# Side-chain swaps in an antibody Fv against acyl carrier protein

The target was acyl carrier protein: MTTTPSQGGSQTAPTAQTAQGSPRELLETTLREIVPDASLDGVSGDADLRETFELDSLDFVELVERLGKRAGFRIEDDDADQLRTINTATAFLSRGMRRTG

The starting Fv, with each chain numbered sequentially, was: VH: EVQLVQSGAEVKKPGSSVKVSCKASGGLSSNYKISWVRQAPGQGLEWMGGILLVLDLINYAQKFQGRVTITADESTSTAYMELSSLRSEDTAVYYCARRVPRHSSSDTTPHSWGQGTLVTVSS VL: NFMLTQPHSVSESPGKTVTISCTRSSGNIGYADVYWYQQRPGSAPTTVIYRNTERPSGVPDRFSGSIDSSSNSASLTISGLKTEDEADYYCQSLRANEIHYVFGGGTKLTVL

Computed backbone of the complex, before any changes:
């Protein structure tokens, strides 16, 4: 007696389908609130985010504020340059985000 | 083109408050930024503070922290700046300015200044 | 956080070219847009350059803006100087993660 959700032998745990805690996905989701069709696919990890997505200074302030809210910590003036590229931004966000165990 | 029309000149006594208005003819979108800038006689431009409505983000220059309040009313397309505990050195022309982010709607006017409001503080 | 330094005054003859510098004291000049404002006596400022290099409608193409990362500065260049260009000029930028404006001290341009 196996139904589609619970049948077909052993199904793995069904609930971990979205990892919004991932720094890269957090960055992409937040960017889409400013640039609706933004995608990090095919973007070099060292490419400047502001140039790549044509963010002006107000767009960038919005990105930083929204990232801080989603990540659960305040991004300070001294740290804003770490959001320049995908590589630096994801590393920075990873360090700042609290993990729950 | 967006025009910013400010309230008229005021003469105030030391210790009082002034509230200057700034109406935007093209409206106030939640992603626009409104800044307040003043200029004392013979002096340069001095930023007082600003508001970005979409984030409820308000920043004040440290010099004015505690004396300045910036608000906006989208329904009337009007921003306000109130400066309290006025002193003679607050005599200046007060400007509002509007800046539009690149990824906003189709507004092609990226930055506009109001005409200025002279506030004179004298005893 | 940072300051923007402009020369106090510059002068040049009609028909010539002048460049007004705007040097950022800390952090990269390229992290935030630089705007340039013209202010004639008794008038409100008007924008002559936005987003580093762009001109609003109605601003002549003899006004140009540029960024130089190596000197950490922005520049306003006015070619073919006219007497009506005589004014105060201000550069402005903002902090990378705030809506806090930083103005340069202003430059008085005299056209002799």
């Amino acid at each position: 007696m196996t139904t589609t959700p619970s049948q077909g032998g052993s199904q793995t745990a069904p609930t971990a389908q979205t990892a919004q805690g991932s720094p890269r996905e957090l960055l992409e989701t937040t960017l889409r609130e400013i640039v609706p069709d933004a995608s990090l696919d095919g973007v070099s990890g060292d490419a400047d985010l502001r140039e790549t997505f044509e963010l002006d200074s107000l767009d960038f302030v919005e990105l930083v504020e929204r990232l801080g809210k989603r990540a659960g910590f305040r991004i300070e003036d001294d740290d804003a340059d770490q959001l320049r590229t995908i590589n630096t931004a994801t590393a920075f966000l990873s360090r700042g985000m609290r993990r729950t165990g | 083109e967006v025009q910013l029309v400010q309230s008229g000149a005021e003469v105030k006594k030391p210790g009082s408050s002034v509230k200057v208005s700034c109406k935007a003819s093209g409206g106030l979108s939640s992603n626009y930024k409104i800044s307040w800038v003043r200029q004392a006689p013979g002096q340069g431009l001095e930023w007082m503070g600003g508001i970005l409505l979409v984030l409820d983000l308000i920043n004040y220059a440290q010099k004015f922290q505690g004396r300045v309040t910036i608000t906006a009313d989208e329904s009337t397309s009007t921003a306000y700046m109130e400066l309290s505990s006025l002193r003679s050195e607050d005599t200046a022309v007060y400007y509002c300015a509007r800046r539009v982010p690149r990824h906003s709607s189709s507004d092609t006017t990226p930055h506009s200044w109001g005409q200025g409001t002279l506030v004179t503080v004298s005893s | 956080n940072f300051m923007l330094t402009q020369p106090h005054s510059v002068s040049e003859s009609p028909g010539k070219t002048v460049t007004i510098s705007c040097t950022r004291s800390s952090g990269n000049i390229g992290y935030a847009d630089v705007y340039w404002y013209q202010q004639r006596p008794g008038s409100a400022p008007t924008t002559v350059i936005y987003r580093n290099t762009e001109r609003p409608s109605g601003v002549p193409d003899r006004f140009s803006g540029s960024i130089d990362s190596s000197s950490n500065s922005a520049s306003l260049t006015i070619s073919g100087l006219k007497t009506e260009d005589e004014a105060d000029y201000y550069c402005q930028s903002l902090r990378a993660n705030e809506i806090h404006y930083v103005f340069g001290g202003g430059t008085k341009l005299t056209v002799l």

All structures and binding changes were computed rather than measured, and reflect how a structure prediction model rated each variant's interface.

## Trial 1: VL N97T

VL N97, in CDR-L3, lay against target V64 and D77 and hydrogen-bonded to D77 and the backbone of I75. Swapping it for threonine improved predicted binding, and the swap was kept.

Threonine gave up the bond to target I75 but engaged both the side chain and backbone of D77, with its own backbone joining the hydrogen bonding. It also touched target V64, E76 and A80. Its short, branched side chain probably fitted the loop more closely around D77.

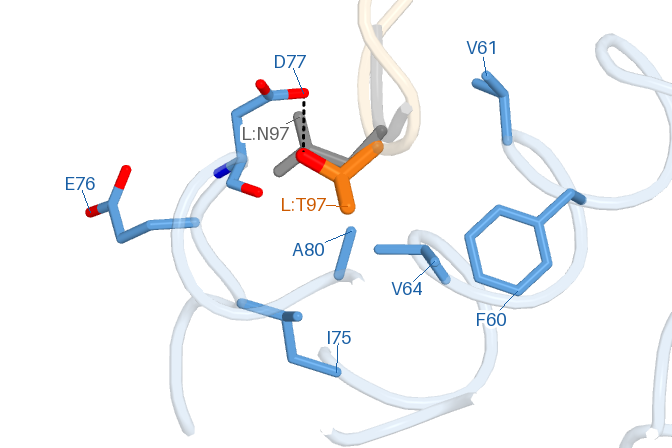
VL N97T is shown with the old side chain in gray, the new one in orange, and target residues including V64, I75, D77 and A80 in blue. These views use one predicted model apiece and draw its polar contacts as dashes; the text goes by what most predictions agree on, which may be fewer bonds.

## Trial 2: VH P101K

In CDR-H3, VH P101 rested on target L58. The variant with lysine here was a better predicted binder and became the best design so far.

Lysine kept the contact with target L58 and formed salt bridges with D59 and E62, while VH V54 came into contact with target E62. A positive charge suits this acidic helix, but the swap also removed proline's constraint on the backbone, which may have mattered more.

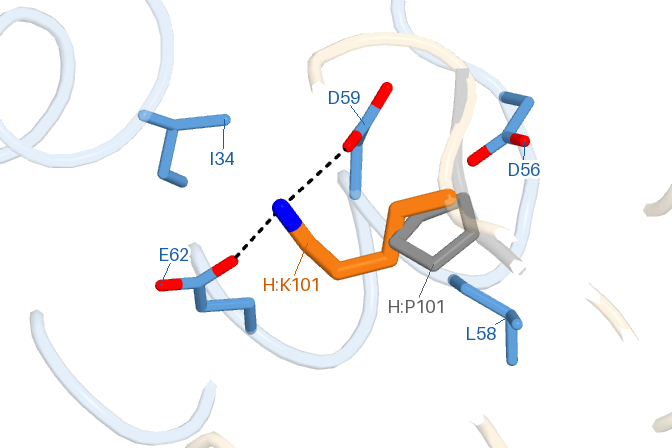
VH P101K is shown with target I34, D56, L58, D59 and E62.

## Trial 3: VL D33K

VL D33, in CDR-L1, hydrogen-bonded to the side chain and backbone of target S57 while sitting against the like-charged target D56. Reversing its charge with lysine greatly reduced predicted binding, so aspartate stayed.

The variant could not be placed reliably on the target, leaving no new contacts to interpret. The short aspartate's fit against S57 was probably worth more than any attraction between lysine and D56.

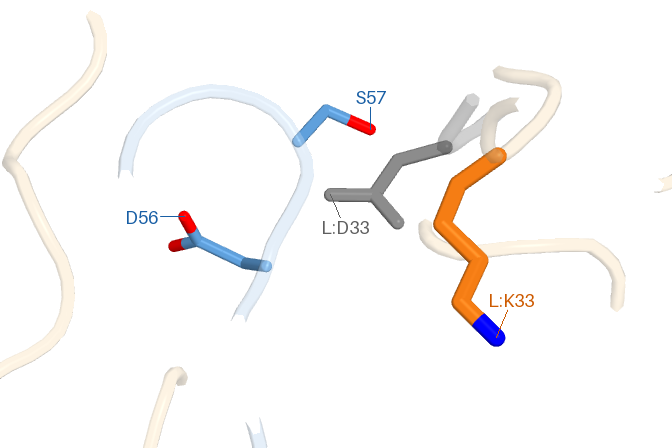
VL D33K is shown with target D56 and S57.

## Trial 4: VH L55F

VH L55, in CDR-H2, lay across target E62, E65 and R66. Phenylalanine in its place gave a poorer predicted binder and was not retained.

The ring touched the same residues. Elsewhere, VL T97 reached target A80 and VL E98 formed a salt bridge with target R74, so the contacts did not explain the loss. A rigid ring may have matched this helix surface less well than leucine.

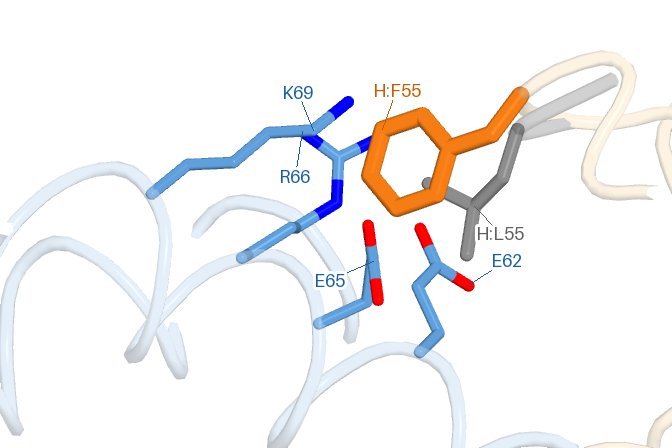
VH L55F appears beside target E62, E65, R66 and K69.

## Trial 5: VH K101I

Isoleucine replaced VH K101, which touched target L58 and paired with the charges of D59 and E62. Predicted binding was sharply reduced, and lysine remained.

No dependable model of the complex emerged. Isoleucine removed the charge, but it also put a bulky branch next to the backbone, which may have disturbed the shape of CDR-H3.

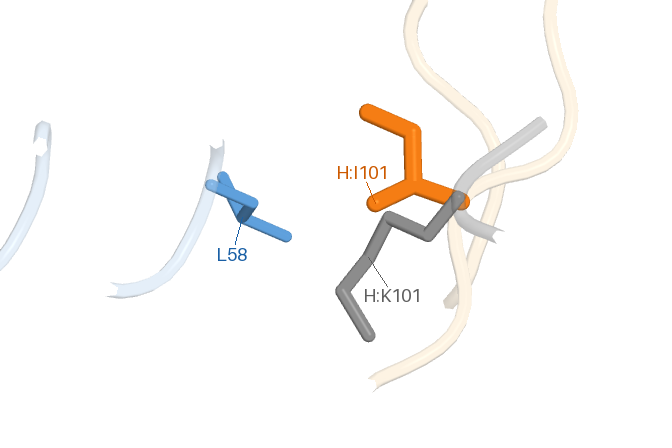
VH K101I is shown near target L58, with the earlier binder superimposed on the variant's pose.

## Trial 6: VH K101A

The same VH lysine, with its contacts to target L58, D59 and E62, was next shortened to alanine. Predicted binding was essentially unchanged, and the best design so far kept lysine.

Alanine still touched target L58 and D59, although the salt bridges disappeared, as did the contact between VH V54 and target E62. The charge therefore seemed dispensable. Proline and isoleucine both restrict the backbone more than lysine or alanine, which suggested that loop geometry governed this position.

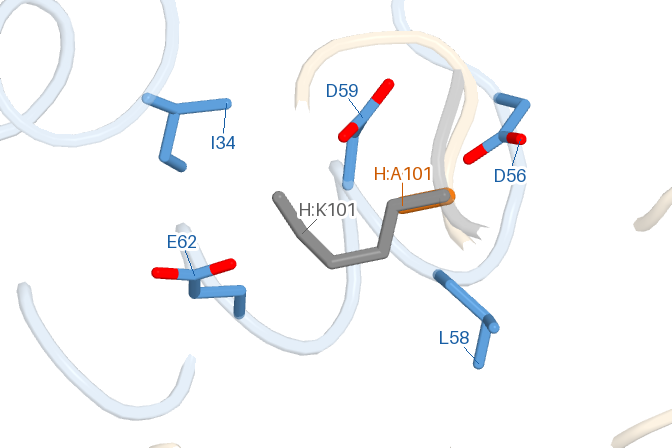
VH K101A is shown with target I34, D56, L58, D59 and E62.

## Trial 7: VL R51K

VL R51, in CDR-L2, lay against target D56 and formed a salt bridge with it. A swap to lysine reduced predicted binding and was set aside.

Lysine only grazed D56, and no new partner took over the salt bridge. Arginine's longer reach and broad charged group probably made a pairing that lysine could not.

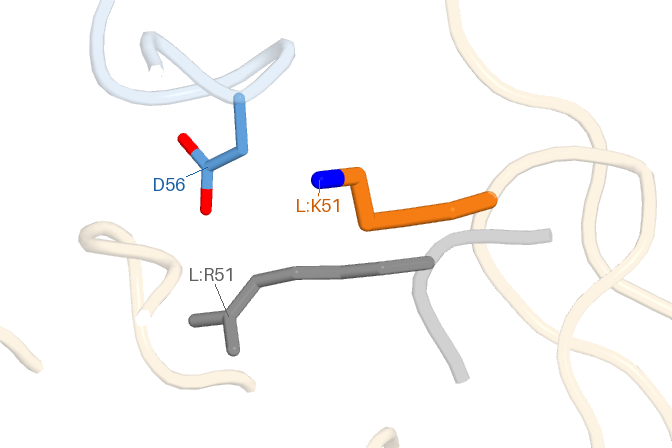
VL R51K appears beside target D56.

## Trial 8: VL T97S/I99F

This trial combined VL T97S and I99F in CDR-L3. The threonine touched target V64 and hydrogen-bonded to D77, whereas the isoleucine only brushed target L58 and V61. The result was a poorer predicted binder, and neither swap was kept.

Phenylalanine settled against target V61. Serine still touched target D77 but lacked the hydrogen bonds and the V64 contact. Threonine's methyl group may have held its hydroxyl in position, although the effects of the two swaps could not be separated.

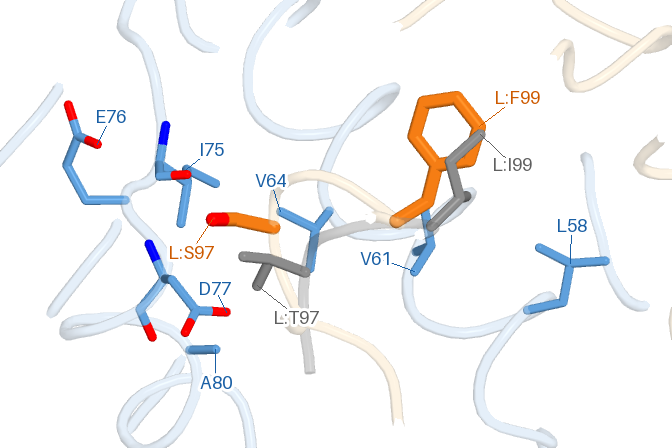
VL T97S/I99F is shown with target residues including L58, V61, V64 and D77.

## Trial 9: VH K101A/VL D33Y

Alanine replaced VH K101, the partner of target D59 and E62, while tyrosine replaced VL D33, the partner of target S57. Together they made a far poorer predicted binder and were discarded.

The modelled complex was too uncertain to yield contacts. Because VH K101A alone had made little difference, the tyrosine was the likelier cause. Its ring was probably too large for the place aspartate occupied beside S57.

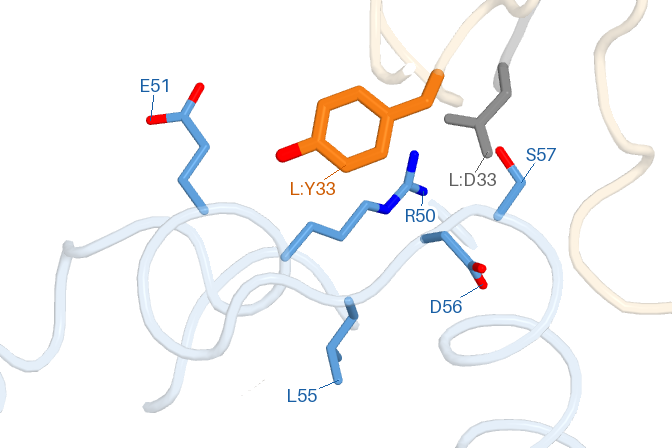
VL D33Y is shown with target R50, E51, L55, D56 and S57.

## Trial 10: VL R51L

Leucine was tried in place of VL R51, the arginine paired with target D56. Predicted binding stayed about the same, and arginine was retained.

Leucine scarcely reached target D56, but VH R99 formed a salt bridge with it instead. VH H103 lost its contact with target I34, and VL Y31 lost a hydrogen bond to target D81. The substitute salt bridge may explain why leucine was tolerated when lysine was not: D56 still had an arginine partner.

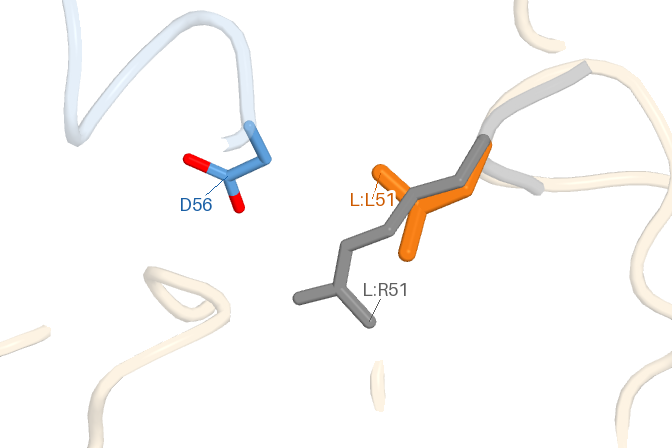
VL R51L appears beside target D56.

## Trial 11: VL D33Q/R95K

Glutamine replaced VL D33, which hydrogen-bonded to target S57, and lysine replaced VL R95, a CDR-L3 residue salt-bridged to target D77. Predicted binding was reduced, and the best design so far stood.

Glutamine preserved the hydrogen bonds to S57 and touched target D56 without charge repulsion. Lysine stayed against D77 but formed no salt bridge. Either that loss or glutamine's extra length could have been responsible, since neither swap was tried alone.

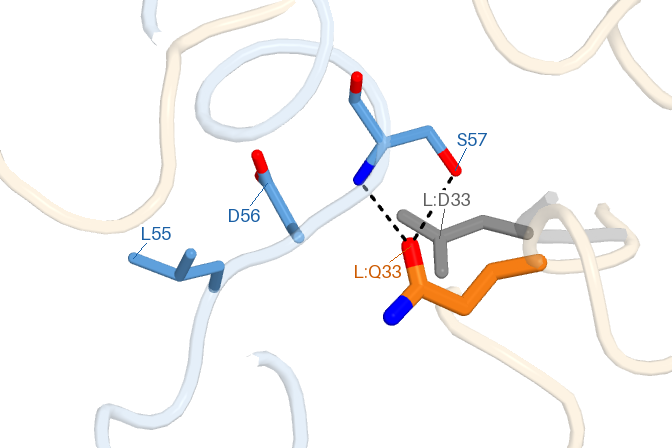
VL D33Q is shown with target L55, D56 and S57.

## Trial 12: VH L55S/L57V

In CDR-H2, VH L55 covered target E62, E65 and R66, and VH L57 touched target E65. Shortening them to serine and valine, respectively, gave a poorer predicted binder, so both leucines stayed.

Each smaller residue made only glancing contact with target E65, and VH V54 parted from target E62, although VL T97 gained contact with target E76 and A80. The leucines probably served to cover the nonpolar stems of the helix's charged side chains, but their separate contributions were unresolved.

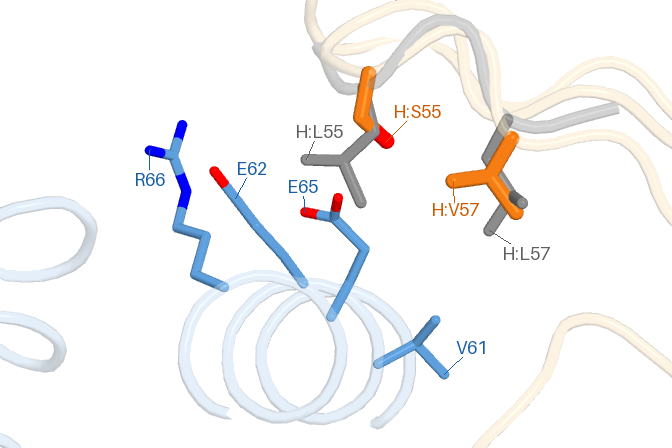
VH L55S/L57V is shown with target V61, E62, E65 and R66.

## Trial 13: VH R99A/VL E98S

Alanine replaced VH R99, a CDR-H3 residue lying on target L58, and serine replaced VL E98, a CDR-L3 residue that just brushed target V61. Predicted binding improved, and both swaps were carried forward.

Alanine hardly reached L58, and serine remained marginal at V61, so no new contact explained the gain. Removing a glutamate may have eased repulsion from the acidic target, whose D77 lay near it in the starting design. Removing arginine may instead have relieved crowding near L58. Neither swap could be credited alone.

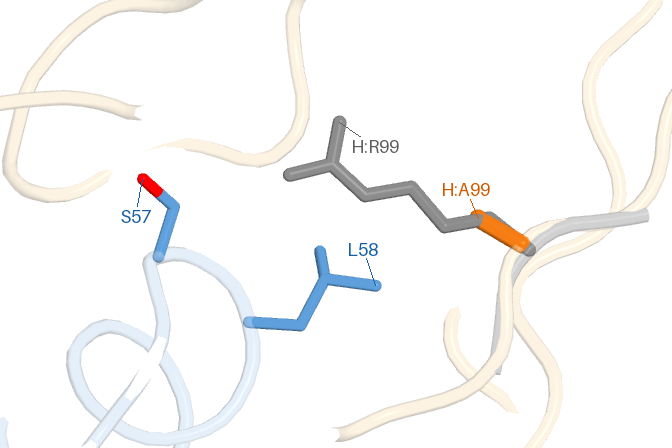
VH R99A appears beside target S57 and L58.

## Trial 14: VL D33R

VL D33, still hydrogen-bonded to target S57 and close to target D56, was swapped for arginine. The variant was a much poorer predicted binder and was dropped.

Arginine touched D56, but only its backbone still bonded to S57. VL R51 lost its salt bridge to target D56 and VH V54 lost contact with target E62, while VH R102 gained a salt bridge to target E54. As with the other replacements for this aspartate, a larger side chain seemed to suit the site poorly.

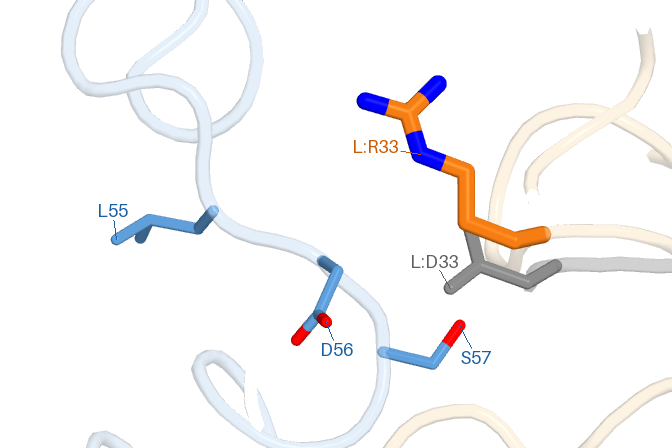
VL D33R is shown with target L55, D56 and S57.

## Trial 15: VL Y31S

VL Y31, in CDR-L1, leaned on target D81 and hydrogen-bonded through its backbone to target R50. Serine left predicted binding roughly unchanged, and tyrosine was kept.

The bond to R50 survived, while the D81 contact and a backbone hydrogen bond from VL A96 to target D77 were lost. The ring apparently added little at a position that could bond through its main chain.

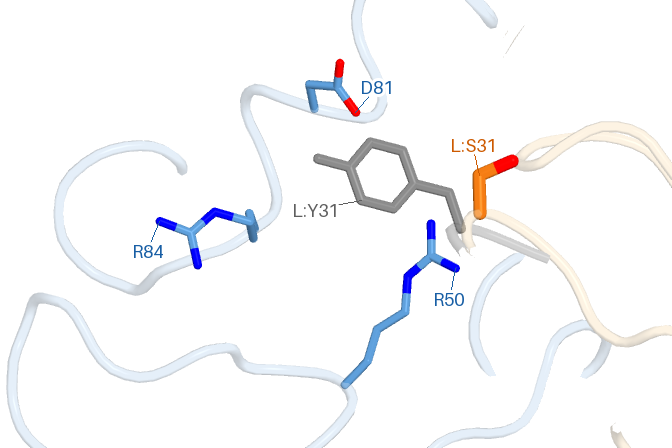
VL Y31S is shown with target R50, D81 and R84.

## The design with VH R99A/P101K and VL N97T/E98S

The best design overall came from trial 13. It was a far better predicted binder than the start, and its interface was modelled with confidence.

Its sequence was: VH: EVQLVQSGAEVKKPGSSVKVSCKASGGLSSNYKISWVRQAPGQGLEWMGGILLVLDLINYAQKFQGRVTITADESTSTAYMELSSLRSEDTAVYYCARAVKRHSSSDTTPHSWGQGTLVTVSS VL: NFMLTQPHSVSESPGKTVTISCTRSSGNIGYADVYWYQQRPGSAPTTVIYRNTERPSGVPDRFSGSIDSSSNSASLTISGLKTEDEADYYCQSLRATSIHYVFGGGTKLTVL

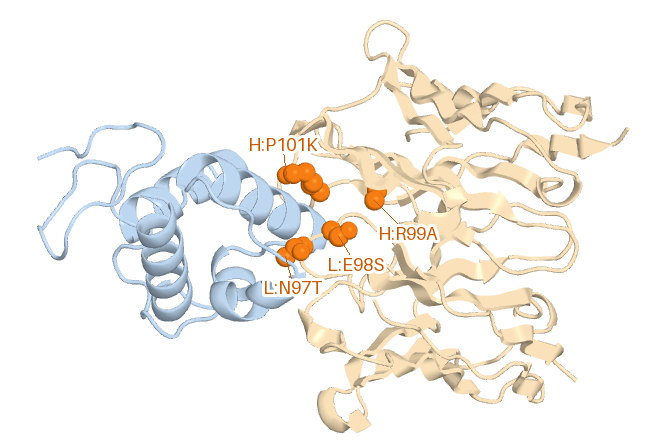
The whole final complex is shown with the target in pale blue, the binder in pale orange, and the side chains of VH R99A/P101K and VL N97T/E98S as orange spheres.

## What the target wanted from a binder

The predictions favored short, well-placed hydrogen-bonding residues: aspartate at VL 33 for target S57, and threonine at VL 97 for target D77. They also favored an arginine partner for target D56, supplied by VL R51. Leucine was tolerated there, but was tried only while VH R99 could stand in.

Along the target helix bearing E62, E65 and R66, the predictions favored leucines at VH 55 and 57. Beside target L58, VH 101 accepted lysine or alanine. VH R102 and H103 hydrogen-bonded to the target between F53 and D59, although they were never varied. Small residues at VH 99 and VL 98 were favored as a pair, and VL 31 did not need its ring.

The choices to avoid were larger residues at VL 33, proline or isoleucine at VH 101, lysine at VL 51, phenylalanine at VH 55, and shortening both CDR-H2 leucines together. Although the target surface was acidic, added positive charge was no reliable route to better predicted binding, which seemed to depend more on side-chain size and shape.